Client: Which surface of my target, a PaaI family thioesterase from Sneathiella, does this nanobody cover?

Target: MKSIPEGFTPLPHTTGFIGHLGPYYLHQQEDGNFLFGFQTDDRHSNPNNVIHGGALVGFADTAMGHCVFRSCDRLCATITLNTEFAAGAPAGSWITAHPELRKKTNSLAFVRTDLWAEEALIMSATAVFKLFPASRS

Starting nanobody: QVQLVESGGGLVQPGGSLRLSCVASGFTVSSYYMNWFRQAPGKEREFVAGVRPVTGSTYYADSVKGRFTVSRDDAKNTVYLQMNSLKPEDTGVYYCKRRPEHRVEGLWGQGTQVTVSS

The two are predicted to dock like this:
């Protein structure tokens, strides 16, 4: 049983979807970049003890959305999410994402991340987010 | 084996320039975050500049924007830090750091001393 790696703290608001499939964790790197993680278990498994693709997609969407929020200081909602599953990983794996804001317009944010089980690439994702209007400054 | 070797440090007058090099062996620099950090005596180390894996896009600490330029030469497996308009507050040991995209921990070089004084 592996503990959560040092420096990772749980995302707040553990109700709803994230409460059922999380907790999800965040580590803000010394260089200002973000690394997200979650510990998988039987809740995330398909019948063959492989992490369900939907669990990975939910984590990726959450990680990229939080990256947008923190990078743009805007609330956002997912418009598109495109994923390519590169490999399976056993339930019990620690999964990481490293979302990167690629482009921001007045109303859109373009984001990408890969997902890793340990040292193995298991999924690649891109997304477009709608940016809600900023608060009047 | 896996190594990072920094060079190019030295003594320079305020307003001067230096170019630091970080030569990597045992891995491909374009696959990792390649960062420069610095540490002045009695202070915590601080981020200076970085190059993202794959895309090679660069990013900088506010204190060095417009004065420093980080670059990556994939053919030489080397990362550079061009430091212009140097100030005494830029004095410190400059470290090259390799960090994979998906992990917190990284590999540090030995560092190279930069001293800016008259």
């Amino acid at each position: 049983m592996k503990s959560i790696p040092e420096g990772f703290t749980p995302l707040p608001h553990t109700t709803g979807f994230i409460g059922h499939l999380g907790p999800y964790y965040l580590h803000q790197q010394e260089d200002g970049n973000f690394l997200f993680g979650f510990q998988t278990d039987d809740r995330h498994s398909n019948p063959n003890n492989v992490i369900h693709g939907g669990a990975l997609v939910g984590f990726a969407d959450t990680a990229m959305g939080h990256c947008v929020f923190r990078s743009c200081d805007r609330l956002c909602a997912t418009i598109t999410l495109n994923t390519e599953f590169a490999a399976g990983a056993p339930a019990g794996s620690w999964i990481t994402a490293h979302p990167e804001l690629r482009k921001k317009t007045n109303s859109l944010a373009f984001v990408r991340t890969d997902l890793w089980a340990e040292e193995a690439l298991i999924m690649s994702a891109t997304a477009v987010f709608k940016l809600f209007p900023a608060s009047r400054s | 084996q896996v190594q990072l070797v920094e060079s190019g440090g030295g003594l320079v007058q305020p307003g001067g320039s230096l170019r630091l090099s970080c030569v990597a062996s045992g891995f491909t620099v374009s696959s990792y975050y390649m960062n420069w950090f610095r540490q002045a005596p009695g202070k915590e180390r601080e981020f200076v500049a970085g190059v993202r894996p794959v895309t090679g896009s660069t990013y900088y600490a506010d204190s060095v924007k417009g004065r420093f330029t980080v670059s990556r030469d994939d053919a030489k497996n080397t990362v550079y830090l061009q430091m212009n308009s140097l100030k005494p507050e830029d004095t410190g040991v400059y470290y090259c750091k390799r960090r994979p995209e998906h992990r917190v921990e990284g590999l540090w070089g030995q560092g190279t001393q930069v001293t800016v004084s008259s």

Consultant: An acidic stretch of strands and loops, including target Q29 to N33, H98, E100, W116 and E119. Numbering is sequential along each chain, not by an antibody scheme. All structures and binding outcomes here are computed, not measured.

Client: What about Y33M/R52G/R103G? Binder Y33 and R52 contact target N33, while R52 and R103 form salt bridges with target E100 and E119, respectively.

Consultant: Predicted binding is greatly reduced, with no reliable pose. Losing two positive charges against this acidic surface probably contributes.

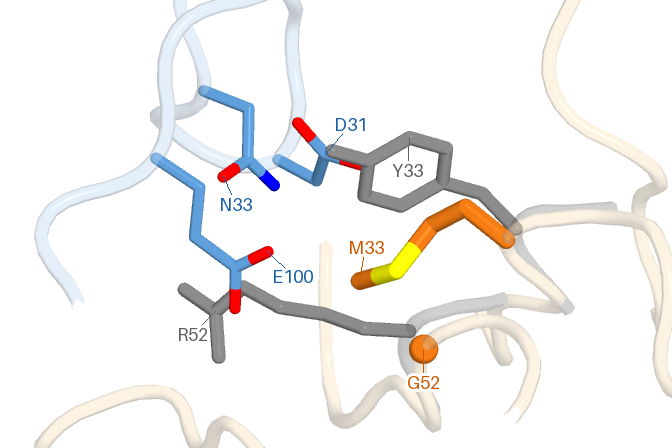
Y33M and R52G on the earlier pose near target D31, N33 and E100, with old side chains gray, new ones orange and target residues blue. Here and below, any dashes link polar atoms that lie close in one sampled model; the discussion ignores those that don't recur across predictions.

Client: And R103P/V104A in CDR3? R103's backbone hydrogen-bonds to target Q29, and V104 rests against target F8 and H27.

Consultant: It ranks far below the start, its placement uncertain. Proline cannot donate a backbone hydrogen bond, and alanine likely covers less of those rings.

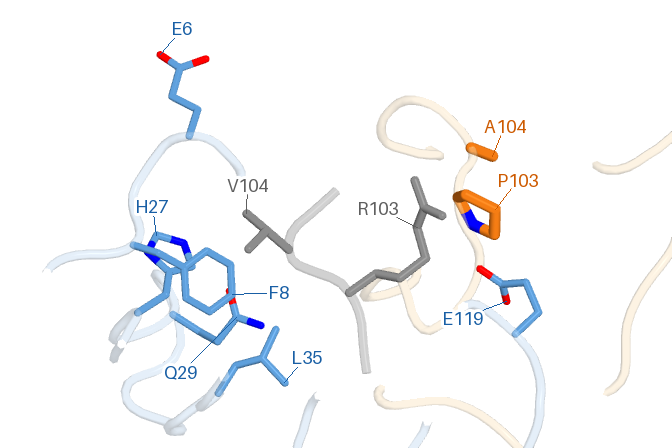
R103P/V104A on the earlier pose, near target F8, H27, Q29 and E119.

Client: Y33S/E101Q/R103H? Besides Y33 and R103, this alters E101, which touches target H98 near the like-charged D114.

Consultant: The predicted effect is strongly negative, and the complex is unsettled. Mostly neutral histidine may replace the salt bridge poorly, though no change is isolated.

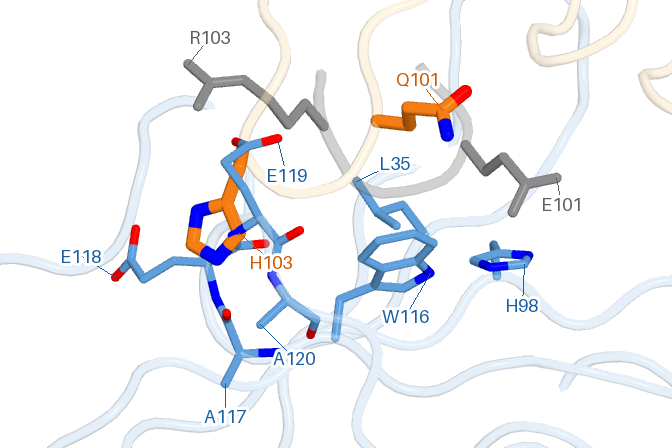
E101Q and R103H on the earlier pose, near target H98, W116 and E119.

Client: H102W/R103K/V104I? H102 lies against target W116 and hydrogen-bonds to E119, followed by R103's salt bridge and V104's ring contacts.

Consultant: This ranks higher and becomes the running best. W102 contacts target W116, E118 and E119 and makes a backbone hydrogen bond with T96. I104 additionally reaches target G7, while K103 only grazes Q29 and L35. Broader nonpolar contact may explain the gain.

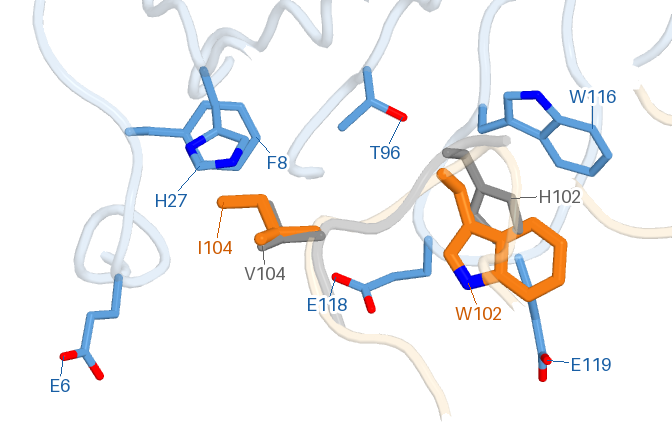
H102W and V104I near target F8, H27, T96, W116 and E119.

Client: From there, N35Y/Y59W/I104L? N35 touches target D31, Y59 hydrogen-bonds to D31 and N33, and I104 covers G7, F8 and H27.

Consultant: Predicted affinity is much lower, with no dependable pose. Larger rings may crowd target D31, and tryptophan lacks tyrosine's hydroxyl.

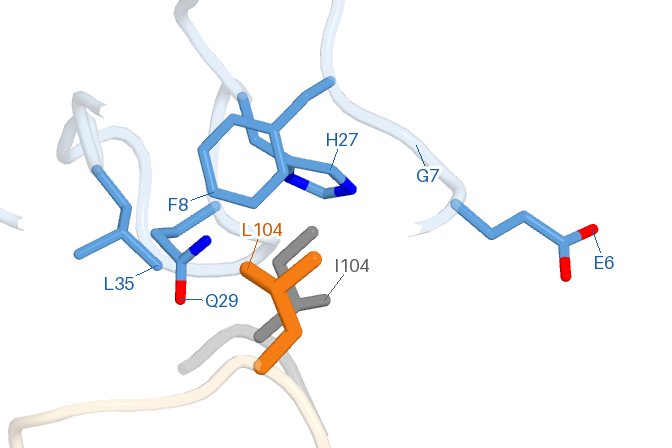
I104L near target G7, F8 and H27.

Client: Y33W/N35K/R52N? Y33 now hydrogen-bonds to target H98, N35 touches D31, and R52 links N33 and E100.

Consultant: That is expected to hurt badly, and the placement is doubtful. Asparagine probably cannot match R52's reach, whatever charge K35 adds.

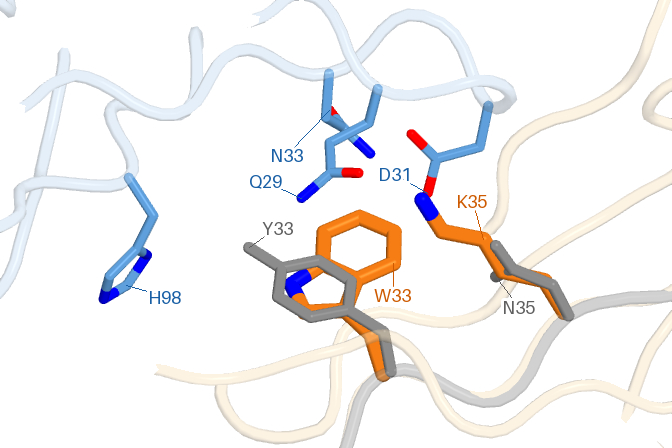
Y33W and N35K on the earlier pose, near target D31, N33 and H98.

Client: S57T/Y59K in CDR2? S57 brushes target E100, and Y59 bonds to D31 and N33.

Consultant: This ranks far lower. T57 still only brushes target E100, while K59 touches G32 and loses both hydrogen bonds. Positive charge apparently cannot replace the tyrosine's fit.

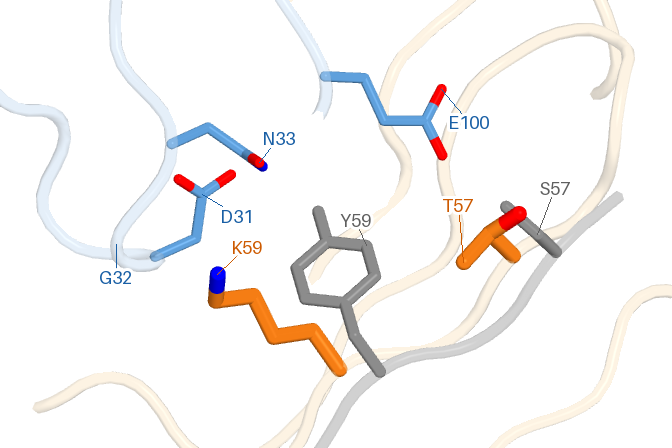
S57T/Y59K near target D31, G32, N33 and E100.

Client: E101N/W102Q/K103D? E101 and W102 flank target W116, E101 also bonds to H98, and K103 grazes Q29 and L35.

Consultant: Predicted binding is sharply reduced, leaving the pose unclear. A ring is lost, and aspartate may be repelled by target E119.

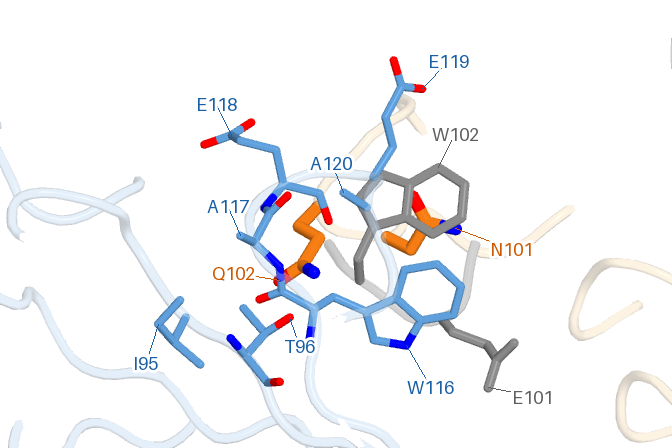
E101N and W102Q on the earlier pose, near target T96, W116 and E119.

Client: N35H/T55V/Y59L? N35 and Y59 share target D31, and T55 skims target R102.

Consultant: The predicted effect is heavily negative, without a trustworthy pose. Leucine cannot make Y59's side-chain hydrogen bonds, one plausible cause.

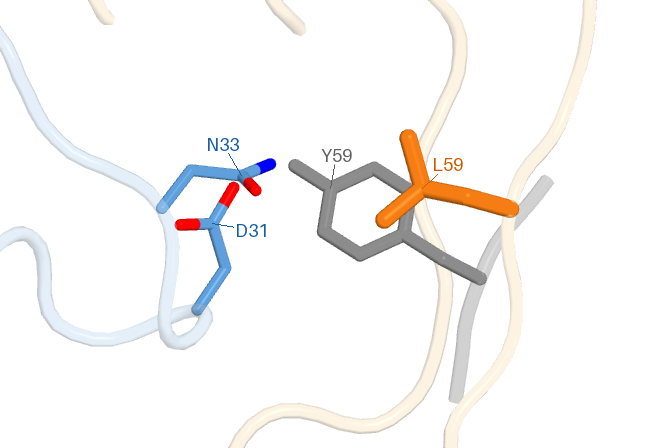
Y59L near target D31 and N33.

Client: T55V/Y59R, with the same contacts at stake but N35 retained?

Consultant: It also ranks far lower, with an uncertain pose. Arginine could pair with target D31, yet seems a poor substitute for the ring. T55V's share is unknown.

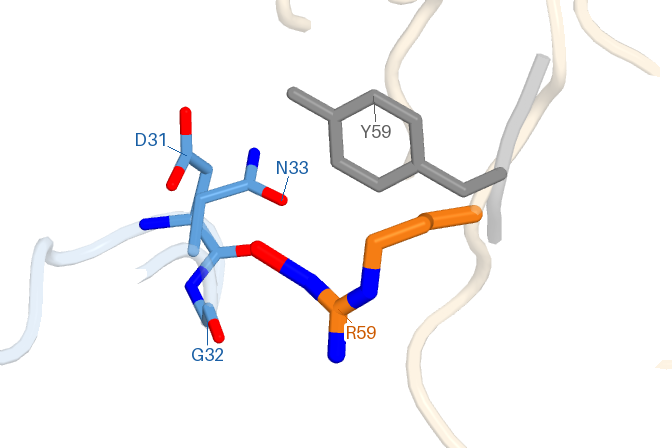
Y59R near target D31, G32 and N33.

Client: V54G/T55S/W102H? V54 has no steady contact, T55 skims target R102, and W102 spans T96, W116, E118 and E119.

Consultant: Predicted binding is improved, making this the running best. The restored H102 touches target W116 and hydrogen-bonds to E119, while R52 shifts to a salt bridge with D31. G54 and S55 make no steady contact, so any benefit there may come through loop shape. The reversal also suggests tryptophan was dispensable in the earlier gain.

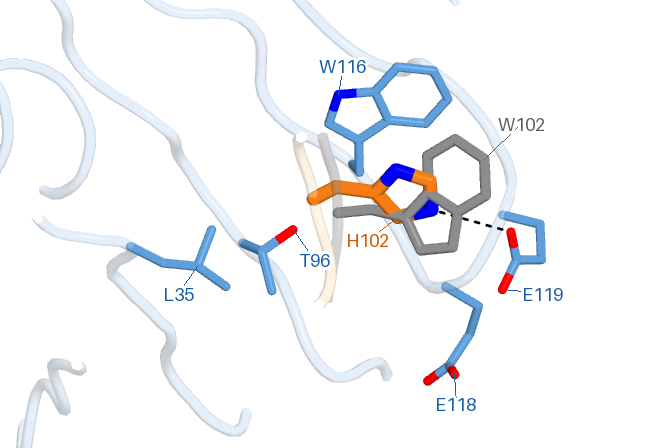
W102H near target T96, W116 and E119.

Client: H102F/K103W/I104N? H102 and K103 now both engage target E119, and I104 covers G7, F8 and H27.

Consultant: Predicted affinity is far lower, and no clear pose emerges. The variant likely sacrifices both polar links to target E119 along with nonpolar contact at F8.

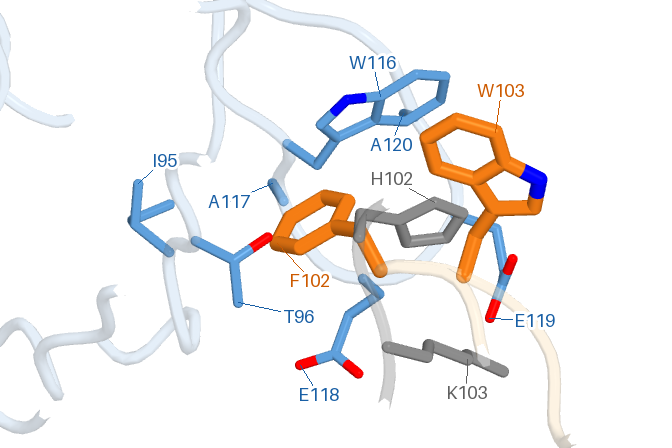
H102F and K103W on the earlier pose, near target W116, E118 and E119.

Client: R99L/E101P? R99 hydrogen-bonds to target Q29. E101 touches target H98 and pairs with R112, but sits near D114.

Consultant: This is expected to help and is carried forward as the running best. L99 rests on target Q29, and P101 against H98 and W116. Binder N35 and R52 regain hydrogen bonds to target D31 and N33. Proline may relieve charge repulsion and stiffen CDR3, though neither change is isolated.

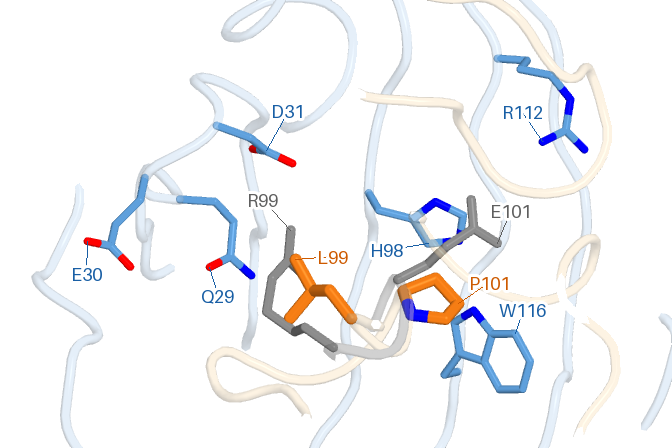
R99L/E101P near target Q29, H98, R112 and W116.

Client: N35Y/I104H? These replace N35's hydrogen bond to target D31 and I104's contacts with G7, F8 and H27.

Consultant: It ranks much lower. H104 bonds to target E6's backbone, but Y35 merely touches D31, and binder Y59 loses both hydrogen bonds. The bulkier Y35 may disturb that network.

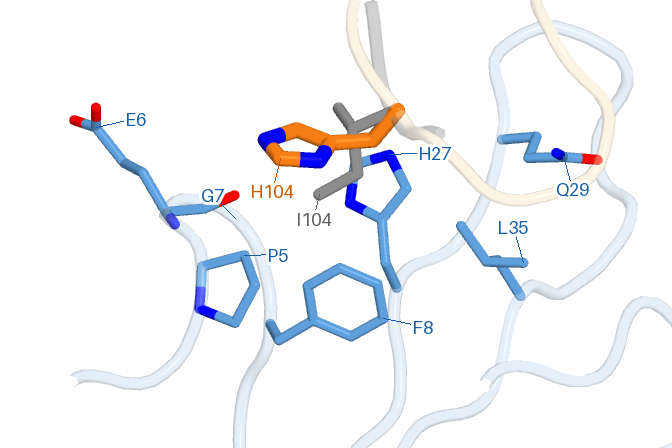
I104H near target E6, F8 and H27.

Client: L99Y/P101L/K103R? L99 touches target Q29, P101 meets H98 and W116, and K103 holds Q29 and E119.

Consultant: Predicted binding is reduced. Y99 adds hydrogen bonds to target D31 and N33, and L101 and R103 keep their predecessors' contacts. Binder S57 loses its bond to target E100, but the contacts don't clearly explain the decline.

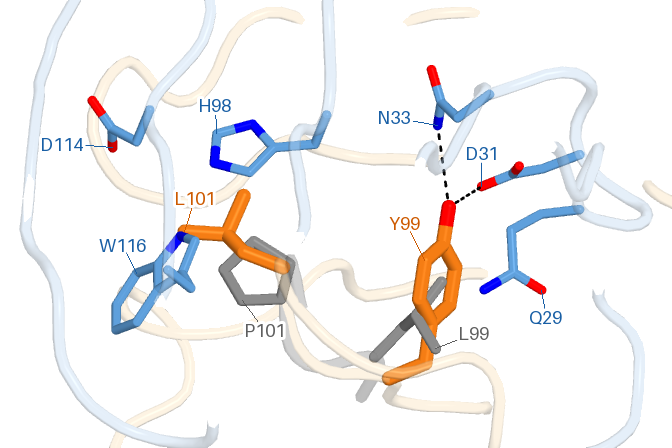
L99Y and P101L near target Q29, D31, N33, H98 and W116.

Client: R52W/P101I? R52 links target N33 and E100, and P101 lies against H98 and W116.

Consultant: Expect it to hurt greatly, with no convincing pose predicted. Losing arginine's charge or proline's rigidity could be responsible.

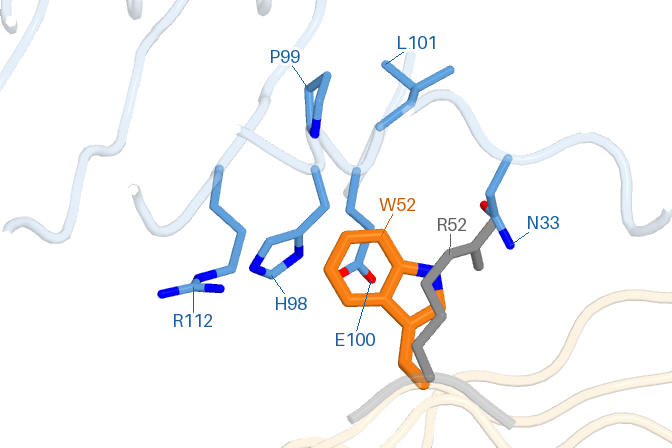
R52W on the earlier pose, near target N33, H98 and E100.

Client: Y33F/S57P? Y33 touches target N33, and S57 hydrogen-bonds to E100.

Consultant: The predicted effect is strongly negative. F33 contacts target H98, P57 touches E100 without bonding, and binder N35, R52 and Y59 each lose a hydrogen bond at target D31 or N33. Removing two hydroxyls may rearrange this region.

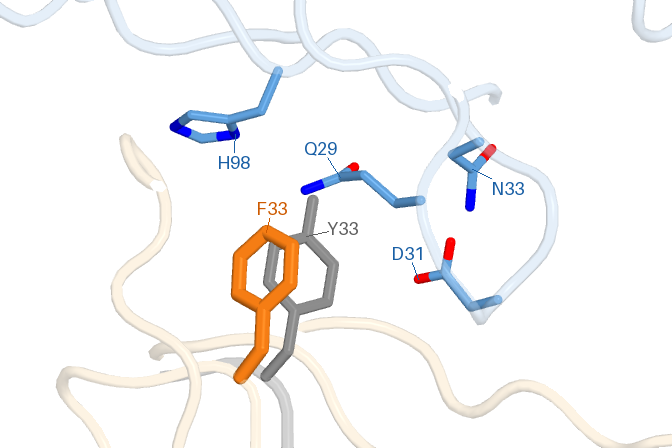
Y33F near target D31, N33 and H98.

Client: S55N/S57H? S55 skims target E100 and R102, and S57 bonds to E100.

Consultant: This ranks lower. N55 only brushes target E100, H57 has no steady contact, and binder N35 and R52 lose their bonds to target D31 and N33. Small side chains may fit this edge better.

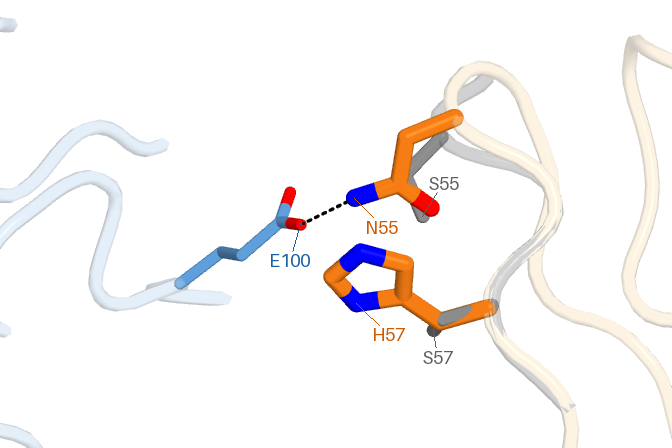
S55N/S57H near target E100, with the old binder laid onto the new pose.

Client: Which design is best overall?

Consultant: The one carrying V54G/T55S/R99L/E101P/R103K/V104I relative to the start. It ranks far higher, with a confidently predicted interface.

Final nanobody: QVQLVESGGGLVQPGGSLRLSCVASGFTVSSYYMNWFRQAPGKEREFVAGVRPGSGSTYYADSVKGRFTVSRDDAKNTVYLQMNSLKPEDTGVYYCKRLPPHKIEGLWGQGTQVTVSS

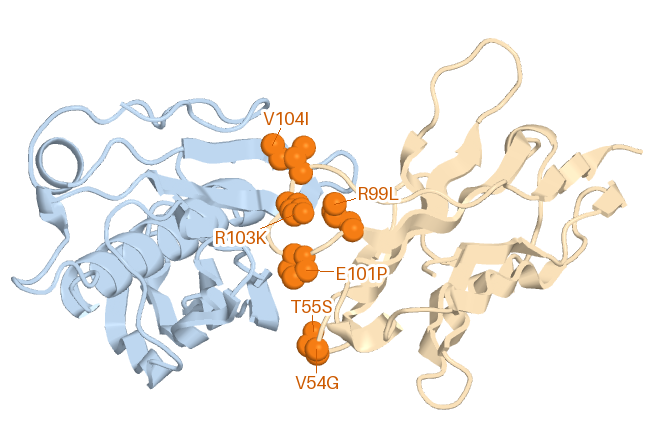
The final complex, target pale blue and binder pale orange, with side chains that differ from the start as orange spheres.

Client: What does this target want from a binder?

Consultant: The predictions favor Y33, N35, R52 and Y59 around target D31 and N33, with a small hydrogen-bonding S57 at E100. Binder F37, R45 and K97 surround target E30 and F47 touches D31, though no variant tests them.

In CDR3, they favor nonpolar L99 on target Q29, P101 against H98 and W116, H102 and a positive residue at 103 for E119, and isoleucine at 104 over F8 and H27.

They disfavor bulk at binder position 35, replacing Y33, R52 or Y59, and losing the positive charge at 103. Because changes come in groups, each single-position preference remains an inference.